Biochemist: The target is a bacterial C_GCAxxG_C_C family protein, possibly a single domain of it: MSNSNVDKIPKKEILLNEVYQLAFKYEQEHHCCSQCTVAALQEVFQIKSEELFSTSFALGGGLANTCGGTCGALAGGAMIISYFYGRRREEFFKGIPNKKANYLTKELYDRFIQEYGSSLCKDVQKKIFGCSFNFWDEKEKELFEASGGHIDKCPSVVAKTAQWTFKIIKEEMNKSKEKRKGYEDKQRTEN

The starting design is a 63-residue minibinder: MTSEEYIAEAKAAGDSPKLIEILERGYALFLRQNPNPSLELDEEHAGHLKENAEKLRAKEAAQ

Predicted starting complex, target first:
């Protein structure tokens, strides 16, 4: 018999709000969309990995602040999904396929596209600022900051993406828990 | 409303020189990326300028 307490989890809603607020605040204060997304998700999932945190850094600003690559928030979300569901070293060497991480990351990608129209940092900037900025040009970098880049614009992108990532992972964790519970119930001869 | 019209409106409303400079620089960057913008694109950009101006005004008022 499934335990109905799983259906009464205000904790999920509390953690969704917490991850949003953490990611938003981190982007306001520390910058680097990818690292802020990873940091907030690490805290709410209690992931203690300095390597995960530090390796997210250069993905910021559409890869090395070029703005030509994937939005750092989306890249950070993909890193956390990969942390939980990515191909492990044993699977890599044995040639074992891994579909789950890409399936879940595609869900994040599709939600991101629904919101922003593109996964590219420069295109996201065009949607939220009306133009894109060359972060390697000091004058354009100053204009980005003056235009609210780290007041609310990028913090919102990071916060929403962290929230979507959290929801996707949490729902997958719950599906796995419910599937295991259902299997255990069927193995019993006495329901 | 176009971006030029919005900036003129902000000047007439007495917005600070610093706020106006930021709007003008944003518009110049937009034009560099879109040298002959359609009316629809320019009006969309004016919406972004308006949103930014509102935030800058709120920041100045909180100081």
């Amino acid at each position: 018999m499934s335990n109905s307490n799983v259906d009464k989890i205000p904790k999920k809603e509390i953690l969704l709000n917490e991850v949003y607020q953490l990611a938003f605040k981190y982007e306001q204060e520390h910058h680097c969309c990818s690292q802020c997304t990873v940091a907030a998700l690490q805290e709410v999932f209690q992931i203690k990995s300095e390597e995960l945190f530090s390796t997210s850094f250069a993905l910021g600003g559409g890869l090395a602040n070029t703005c030509g690559g994937t939005c750092g928030a989306l890249a950070g979300g993909a890193m956390i999904i990969s942390y939980f569901y990515g191909r492990r070293r044993e699977e890599f060497f044995k040639g074992i396929p891994n579909k789950k991480a890409n399936y879940l990351t595609k869900e994040l990608y599709d939600r991101f596209i629904q919101e922003y129209g593109s996964s590219l940092c420069k295109d996201v900037q065009k949607k939220i600022f009306g133009c894109s900025f060359n972060f390697w040009d000091e004058k354009e970098k100053e204009l980005f900051e003056a235009s609210g880049g780290h007041i609310d614009k990028c913090p919102s992108v990071v916060a929403k993406t962290a929230q979507w990532t959290f929801k996707i992972i949490k729902e997958e964790m719950n599906k796995s828990k419910e599937k295991r519970k259902g299997y255990e119930d069927k193995q019993r001869t006495e329901n | 409303m176009t971006s030029e019209e919005y900036i003129a409106e902000a000047k007439a409303a007495g917005d600070s020189p610093k706020l106006i400079e930021i709007l003008e620089r944003g518009y110049a960057l937009f034009l560099r990326q879109n040298p002959n913008p359609s009316l629809e694109l320019d009006e969309e950009h004016a919406g972004h300028l308006k949103e930014n101006a509102e935030k800058l005004r709120a920041k100045e008022a909180a100081q």

Structural biologist: Every structure and every effect on binding here comes from computation, not from an experiment.

Biochemist: In the first trial, would R25L hurt the binder's grip on the target?

Structural biologist: Yes, it is predicted to weaken binding. R25, on the binder's second helix, hydrogen bonds to the backbone of target K139 and rests against target L143. Leucine is shorter and its side chain cannot make that bond, which may explain the loss, though the variant has no reliable pose to inspect. R25 stays.

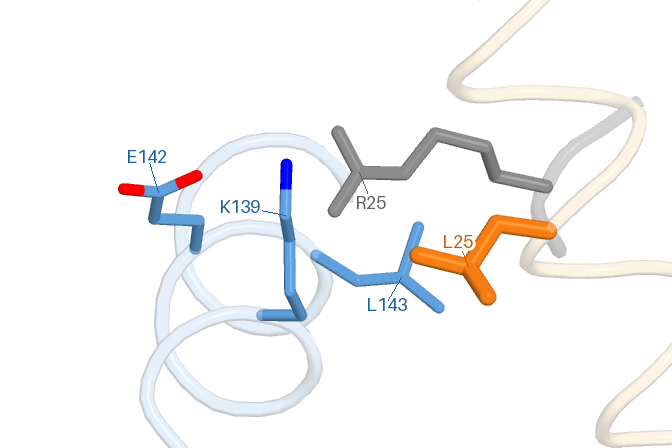
R25L, with the old side chain in gray, the new one in orange, and target K139, E142 and L143 in blue. Each close-up shows one of several predicted models, with close polar atoms joined by dashes; the text goes by what most predictions agree on, which may be fewer bonds.

Biochemist: True or false: compared with the best design so far, K55Y changes binding very little.

Structural biologist: True, as modelled. K55, on the binder's third helix, lies against target D152 and forms a salt bridge with it, but also sits near the like charge of target K153. Tyrosine gives up both the attraction and the repulsion and touches target I151 instead. Those changes may roughly cancel, and the swap is not kept.

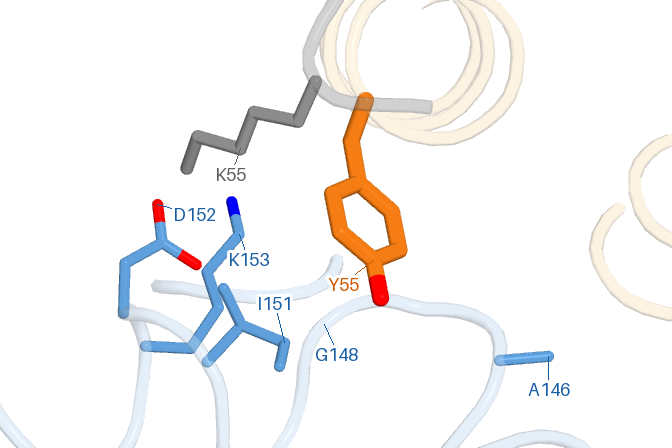
K55Y beside target I151, D152 and K153.

Biochemist: Say whether Q33M hurts or helps binding to the target.

Structural biologist: It hurts predicted binding badly. Q33, on the binder's second helix, leans on target C131 and hydrogen bonds to the backbone of target S132. Methionine is similar in size but lacks the amide, so the missing bond is a plausible cause. The variant cannot be placed on the target with confidence, and Q33 remains.

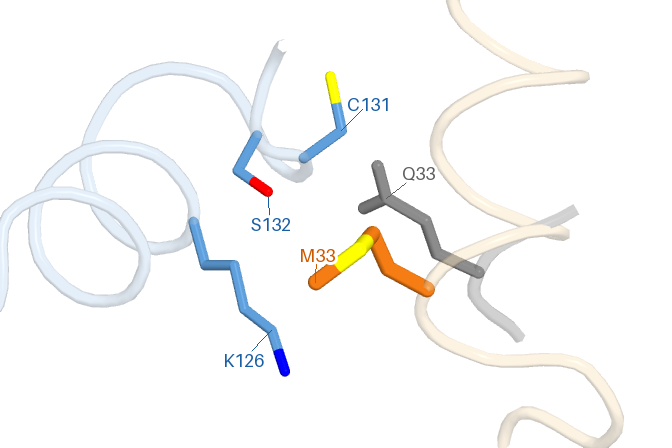
Q33M with target K126, C131 and S132.

Biochemist: Is L29R something I'd regret ordering, binding-wise?

Structural biologist: Probably; computed binding gets far worse. L29, on the binder's second helix, nestles against target C131, F133 and L143. Arginine would bring a charge onto that nonpolar patch, where shedding its surrounding water is likely to be costly. That is an inference, since no dependable pose emerges. The leucine is retained.

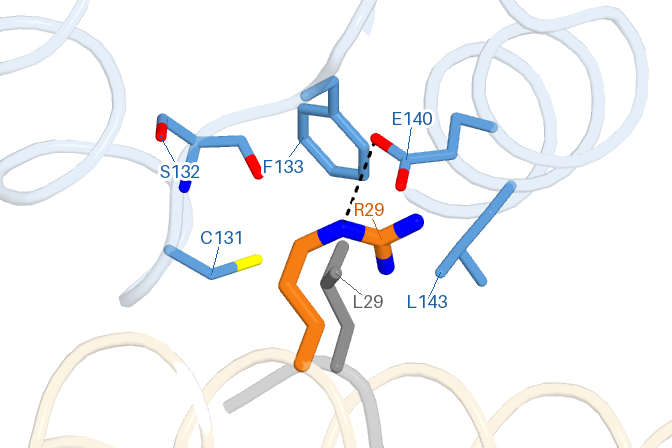
L29R with target C131, F133, E140 and L143.

Biochemist: Give me a call on H48R: keep, cut, or indifferent?

Structural biologist: Indifferent; predicted binding is about flat. H48, on the binder's third helix, hydrogen bonds to the backbone of target K127 and touches target I128, F129 and G130. Arginine preserves all of that except the contact with I128, so it seems to do much the same job. With nothing gained, H48 stays.

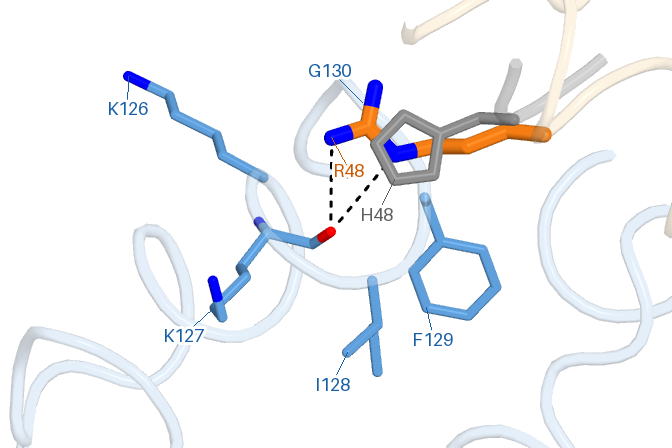
H48R alongside target K127, I128, F129 and G130.

Biochemist: Would N52D loosen the binder's hold?

Structural biologist: No, binding is expected to hold steady. N52, on the binder's third helix, sits against target S147. Aspartate keeps that contact and adds a salt bridge to target K153. Salt bridges often repay little more than the cost of taking their charges out of water, which may be the case here. The swap is not adopted.

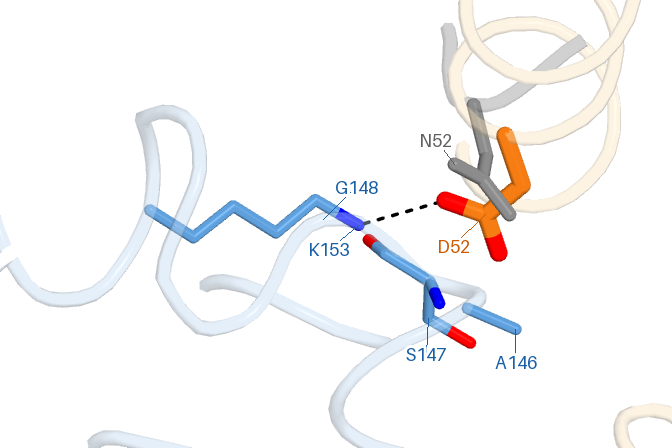
N52D near target A146, S147, G148 and K153.

Biochemist: True or false: N52Y makes little difference to binding.

Structural biologist: True for predicted binding, although the binder shifts its position. Tyrosine leaves target S147, settles against target E142 and A146, and hydrogen bonds to E142. Binder K18 and E21 gain salt bridges to target E142 and K139, respectively, and binder I22 moves from target A146 to E142. Meanwhile, binder R25 loses its bond to the target K139 backbone, and binder L29 parts from target L143. The gains and losses appear to balance, so the starting design is still the best design so far.

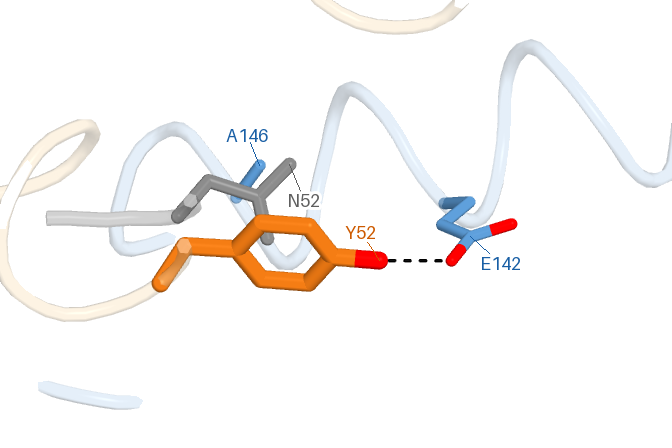
N52Y with target E142 and A146, the old binder laid onto the new pose.

Biochemist: Does Q33L hurt or help?

Structural biologist: It hurts, with a large predicted loss and no trustworthy pose. Like methionine, leucine could offer target C131 a nonpolar surface, but it cannot replace the glutamine's hydrogen bond to the target S132 backbone. Both results suggest that the polar tip matters, and the swap is dropped.

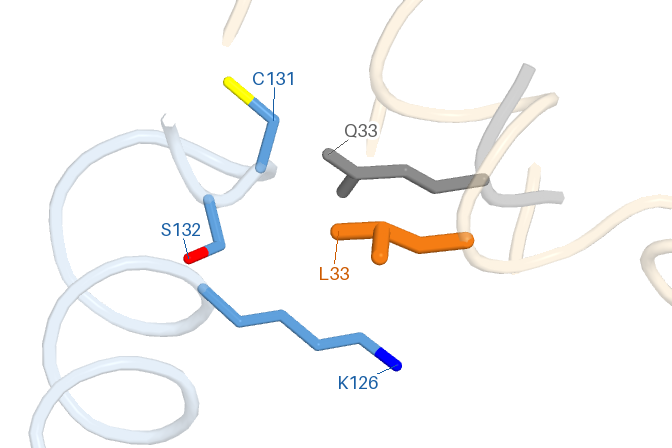
Q33L with target K126, C131 and S132.

Biochemist: Would I regret ordering H45F?

Structural biologist: No, it greatly improves predicted binding. H45, on the binder's third helix, lies against G130 in a target loop, and phenylalanine touches that same residue, so the contacts alone don't explain the gain. Glycine leaves its backbone accessible, and a larger, less polar ring may cover that surface better. The H45F variant becomes the best design so far.

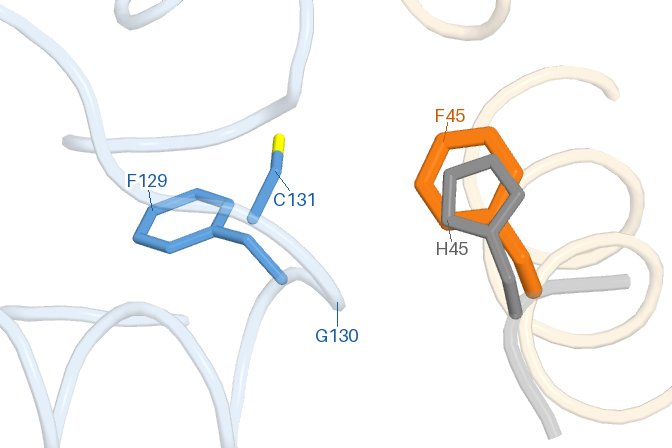
H45F beside target F129, G130 and C131.

Biochemist: With F45 in place, give me a call on N52T: keep, cut, or indifferent?

Structural biologist: Cut; modelled binding worsens sharply. In this design, binder N52 hydrogen bonds to the backbone of target A146 as well as touching target S147. Threonine is shorter and branches close to the backbone, so it might fit differently, but its pose is too uncertain to reveal a cause. N52 stays.

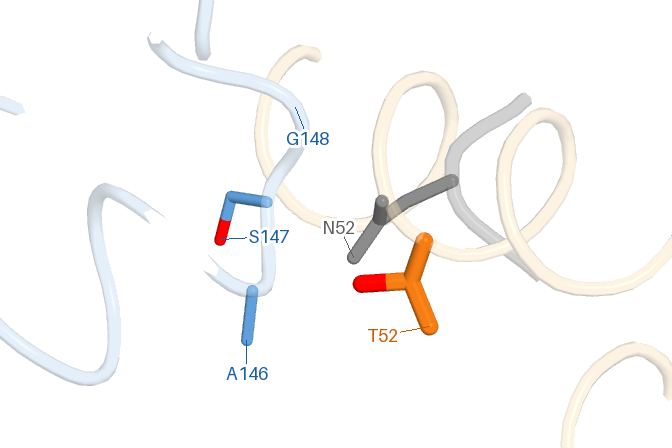
N52T with target A146, S147 and G148, the variant laid onto the earlier design's pose.

Biochemist: Would Q33L hurt the grip of the H45F design?

Structural biologist: Yes, it is again predicted to weaken binding severely, and no convincing pose is found. Here binder Q33 no longer leans on target C131, but it still bonds to the target S132 backbone. That strengthens the inference that the hydrogen bond is what leucine fails to replace. The glutamine is kept.

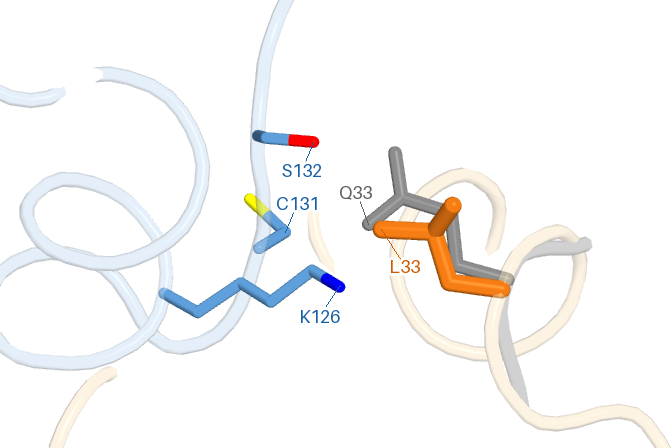
Q33L in the H45F design, with target K126, C131 and S132.

Biochemist: True or false: against the best design so far, N52V changes binding very little.

Structural biologist: True, according to the prediction. Valine stays against target S147 but cannot bond to the target A146 backbone. Elsewhere, binder L29 loses its packing with target L143 and binder K55 its packing with target D152, while a repulsion between binder E51 and target D152 disappears. Valine is shaped much like threonine, so neither branching nor the lost bond readily accounts for the N52T result. The swap is not carried forward.

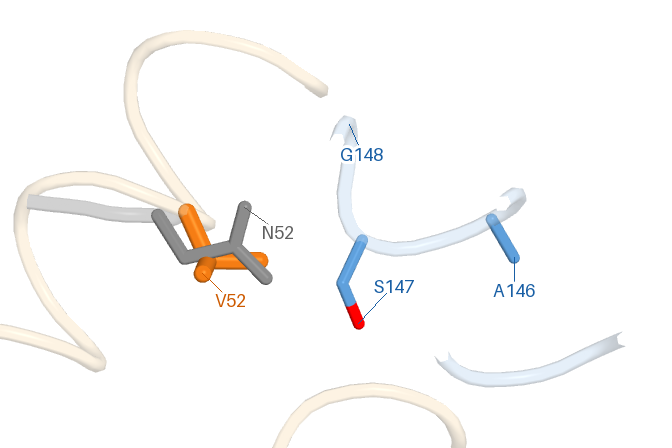
N52V near target A146, S147 and G148.

Biochemist: Say whether K55E hurts or helps.

Structural biologist: It hurts computed binding. Binder K55 touches target D152 and pairs with its charge, whereas glutamate puts a negative charge beside it. Tyrosine gave up the salt bridge at little cost in the starting design, so the new repulsion is a likelier culprit than the lost bridge alone. K55 remains.

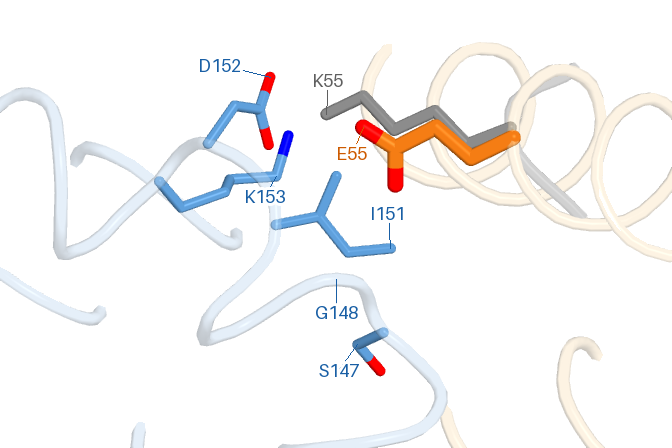
K55E beside target I151, D152 and K153.

Biochemist: Is G26L an order I'd regret?

Structural biologist: No, predicted binding improves. G26, on the binder's second helix, only grazes target L143. Leucine reaches both target F133 and L143, probably filling space over the nonpolar patch. Binder Q33 also gains a hydrogen bond to target S132, and binder F45 now meets target C131. In exchange, binder L29 and K55 lose their packing against target L143 and D152, respectively, and binder N52 loses its bond to target A146. G26L/H45F is now the best design so far.

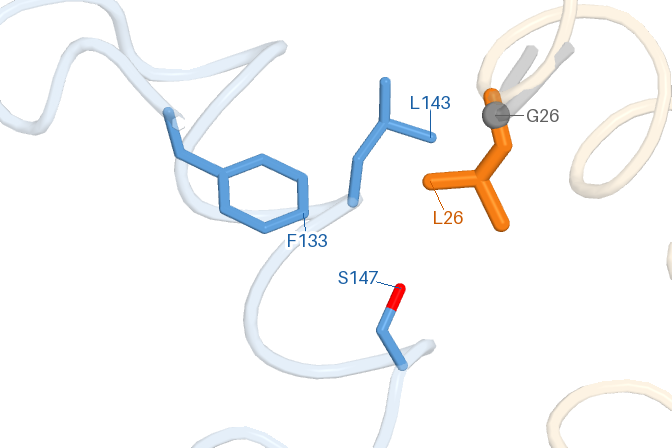
G26L with target F133, L143 and S147.

Biochemist: What's your call on N52L in that design: keep, cut, or indifferent?

Structural biologist: Cut; binding is predicted to worsen. Leucine rests on target S147 just as asparagine does, so the contacts offer no clear reason. Size alone is a doubtful explanation, since the larger tyrosine is tolerated in the starting design, albeit with a shifted pose.

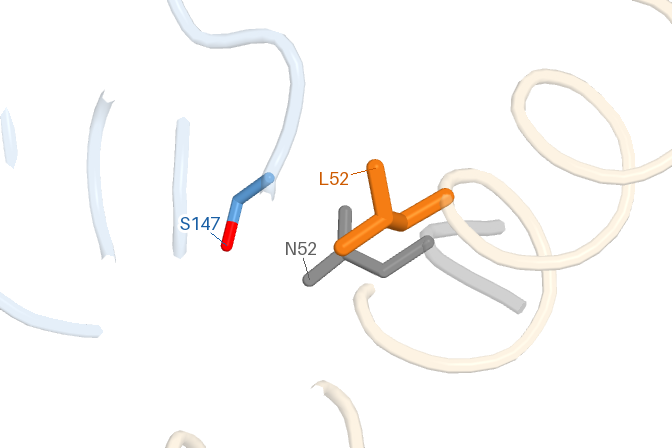
N52L beside target S147.

Biochemist: Would N52T hurt the grip of the G26L/H45F design?

Structural biologist: No, it is predicted to improve it, and the swap is kept. Threonine maintains the contact with target S147, while binder K18 gains a salt bridge to target E142. That bridge may contribute, but it also appears with N52Y without a net benefit. The same swap causes a large predicted loss without G26L, so its effect seems to depend on binder position 26, in a way the contacts don't explain.

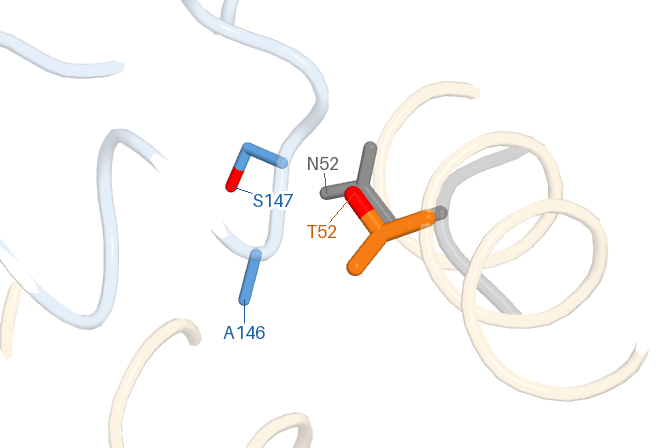
N52T in the G26L/H45F design, with target A146 and S147.

Biochemist: Which design comes out best overall?

Structural biologist: G26L/H45F/N52T, which has a confidently modelled interface and is predicted to bind far better than the start. Its sequence is: MTSEEYIAEAKAAGDSPKLIEILERLYALFLRQNPNPSLELDEEFAGHLKETAEKLRAKEAAQ

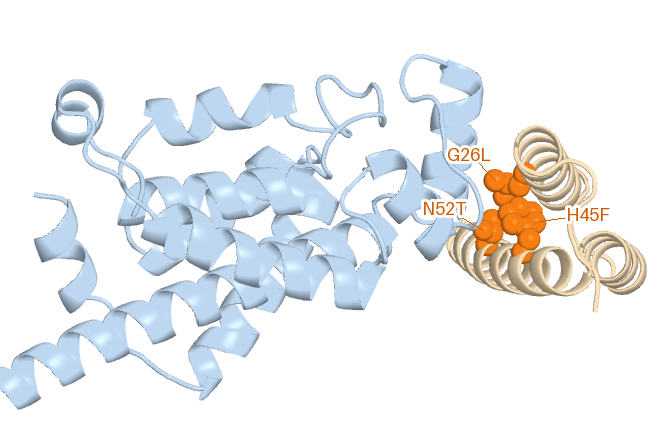
The whole final complex, with the target in pale blue, the binder in pale orange, and the G26L/H45F/N52T side chains as orange spheres.

Biochemist: So what does this target want from a binder?

Structural biologist: The predictions favor nonpolar cover for target G130, C131, F133 and L143, flanked by hydrogen bonds to the target's backbone. On the binder's second helix, that means leucines at 26 and 29, with R25 bonding to target K139 and Q33 to target S132. On its third helix, it means phenylalanine at 45 over target G130, the swap with the largest predicted gain.

Other binder positions allow some choice. Histidine and arginine serve about equally at 48, as do lysine and tyrosine at 55. At 52, facing target S147, threonine is favored only with L26 present, so a result at that position may not transfer between designs.

The predictions argue against replacing binder R25 or Q33 with nonpolar side chains, putting arginine at 29 against the nonpolar patch, using leucine at 52, or placing a negative charge at 55 beside target D152.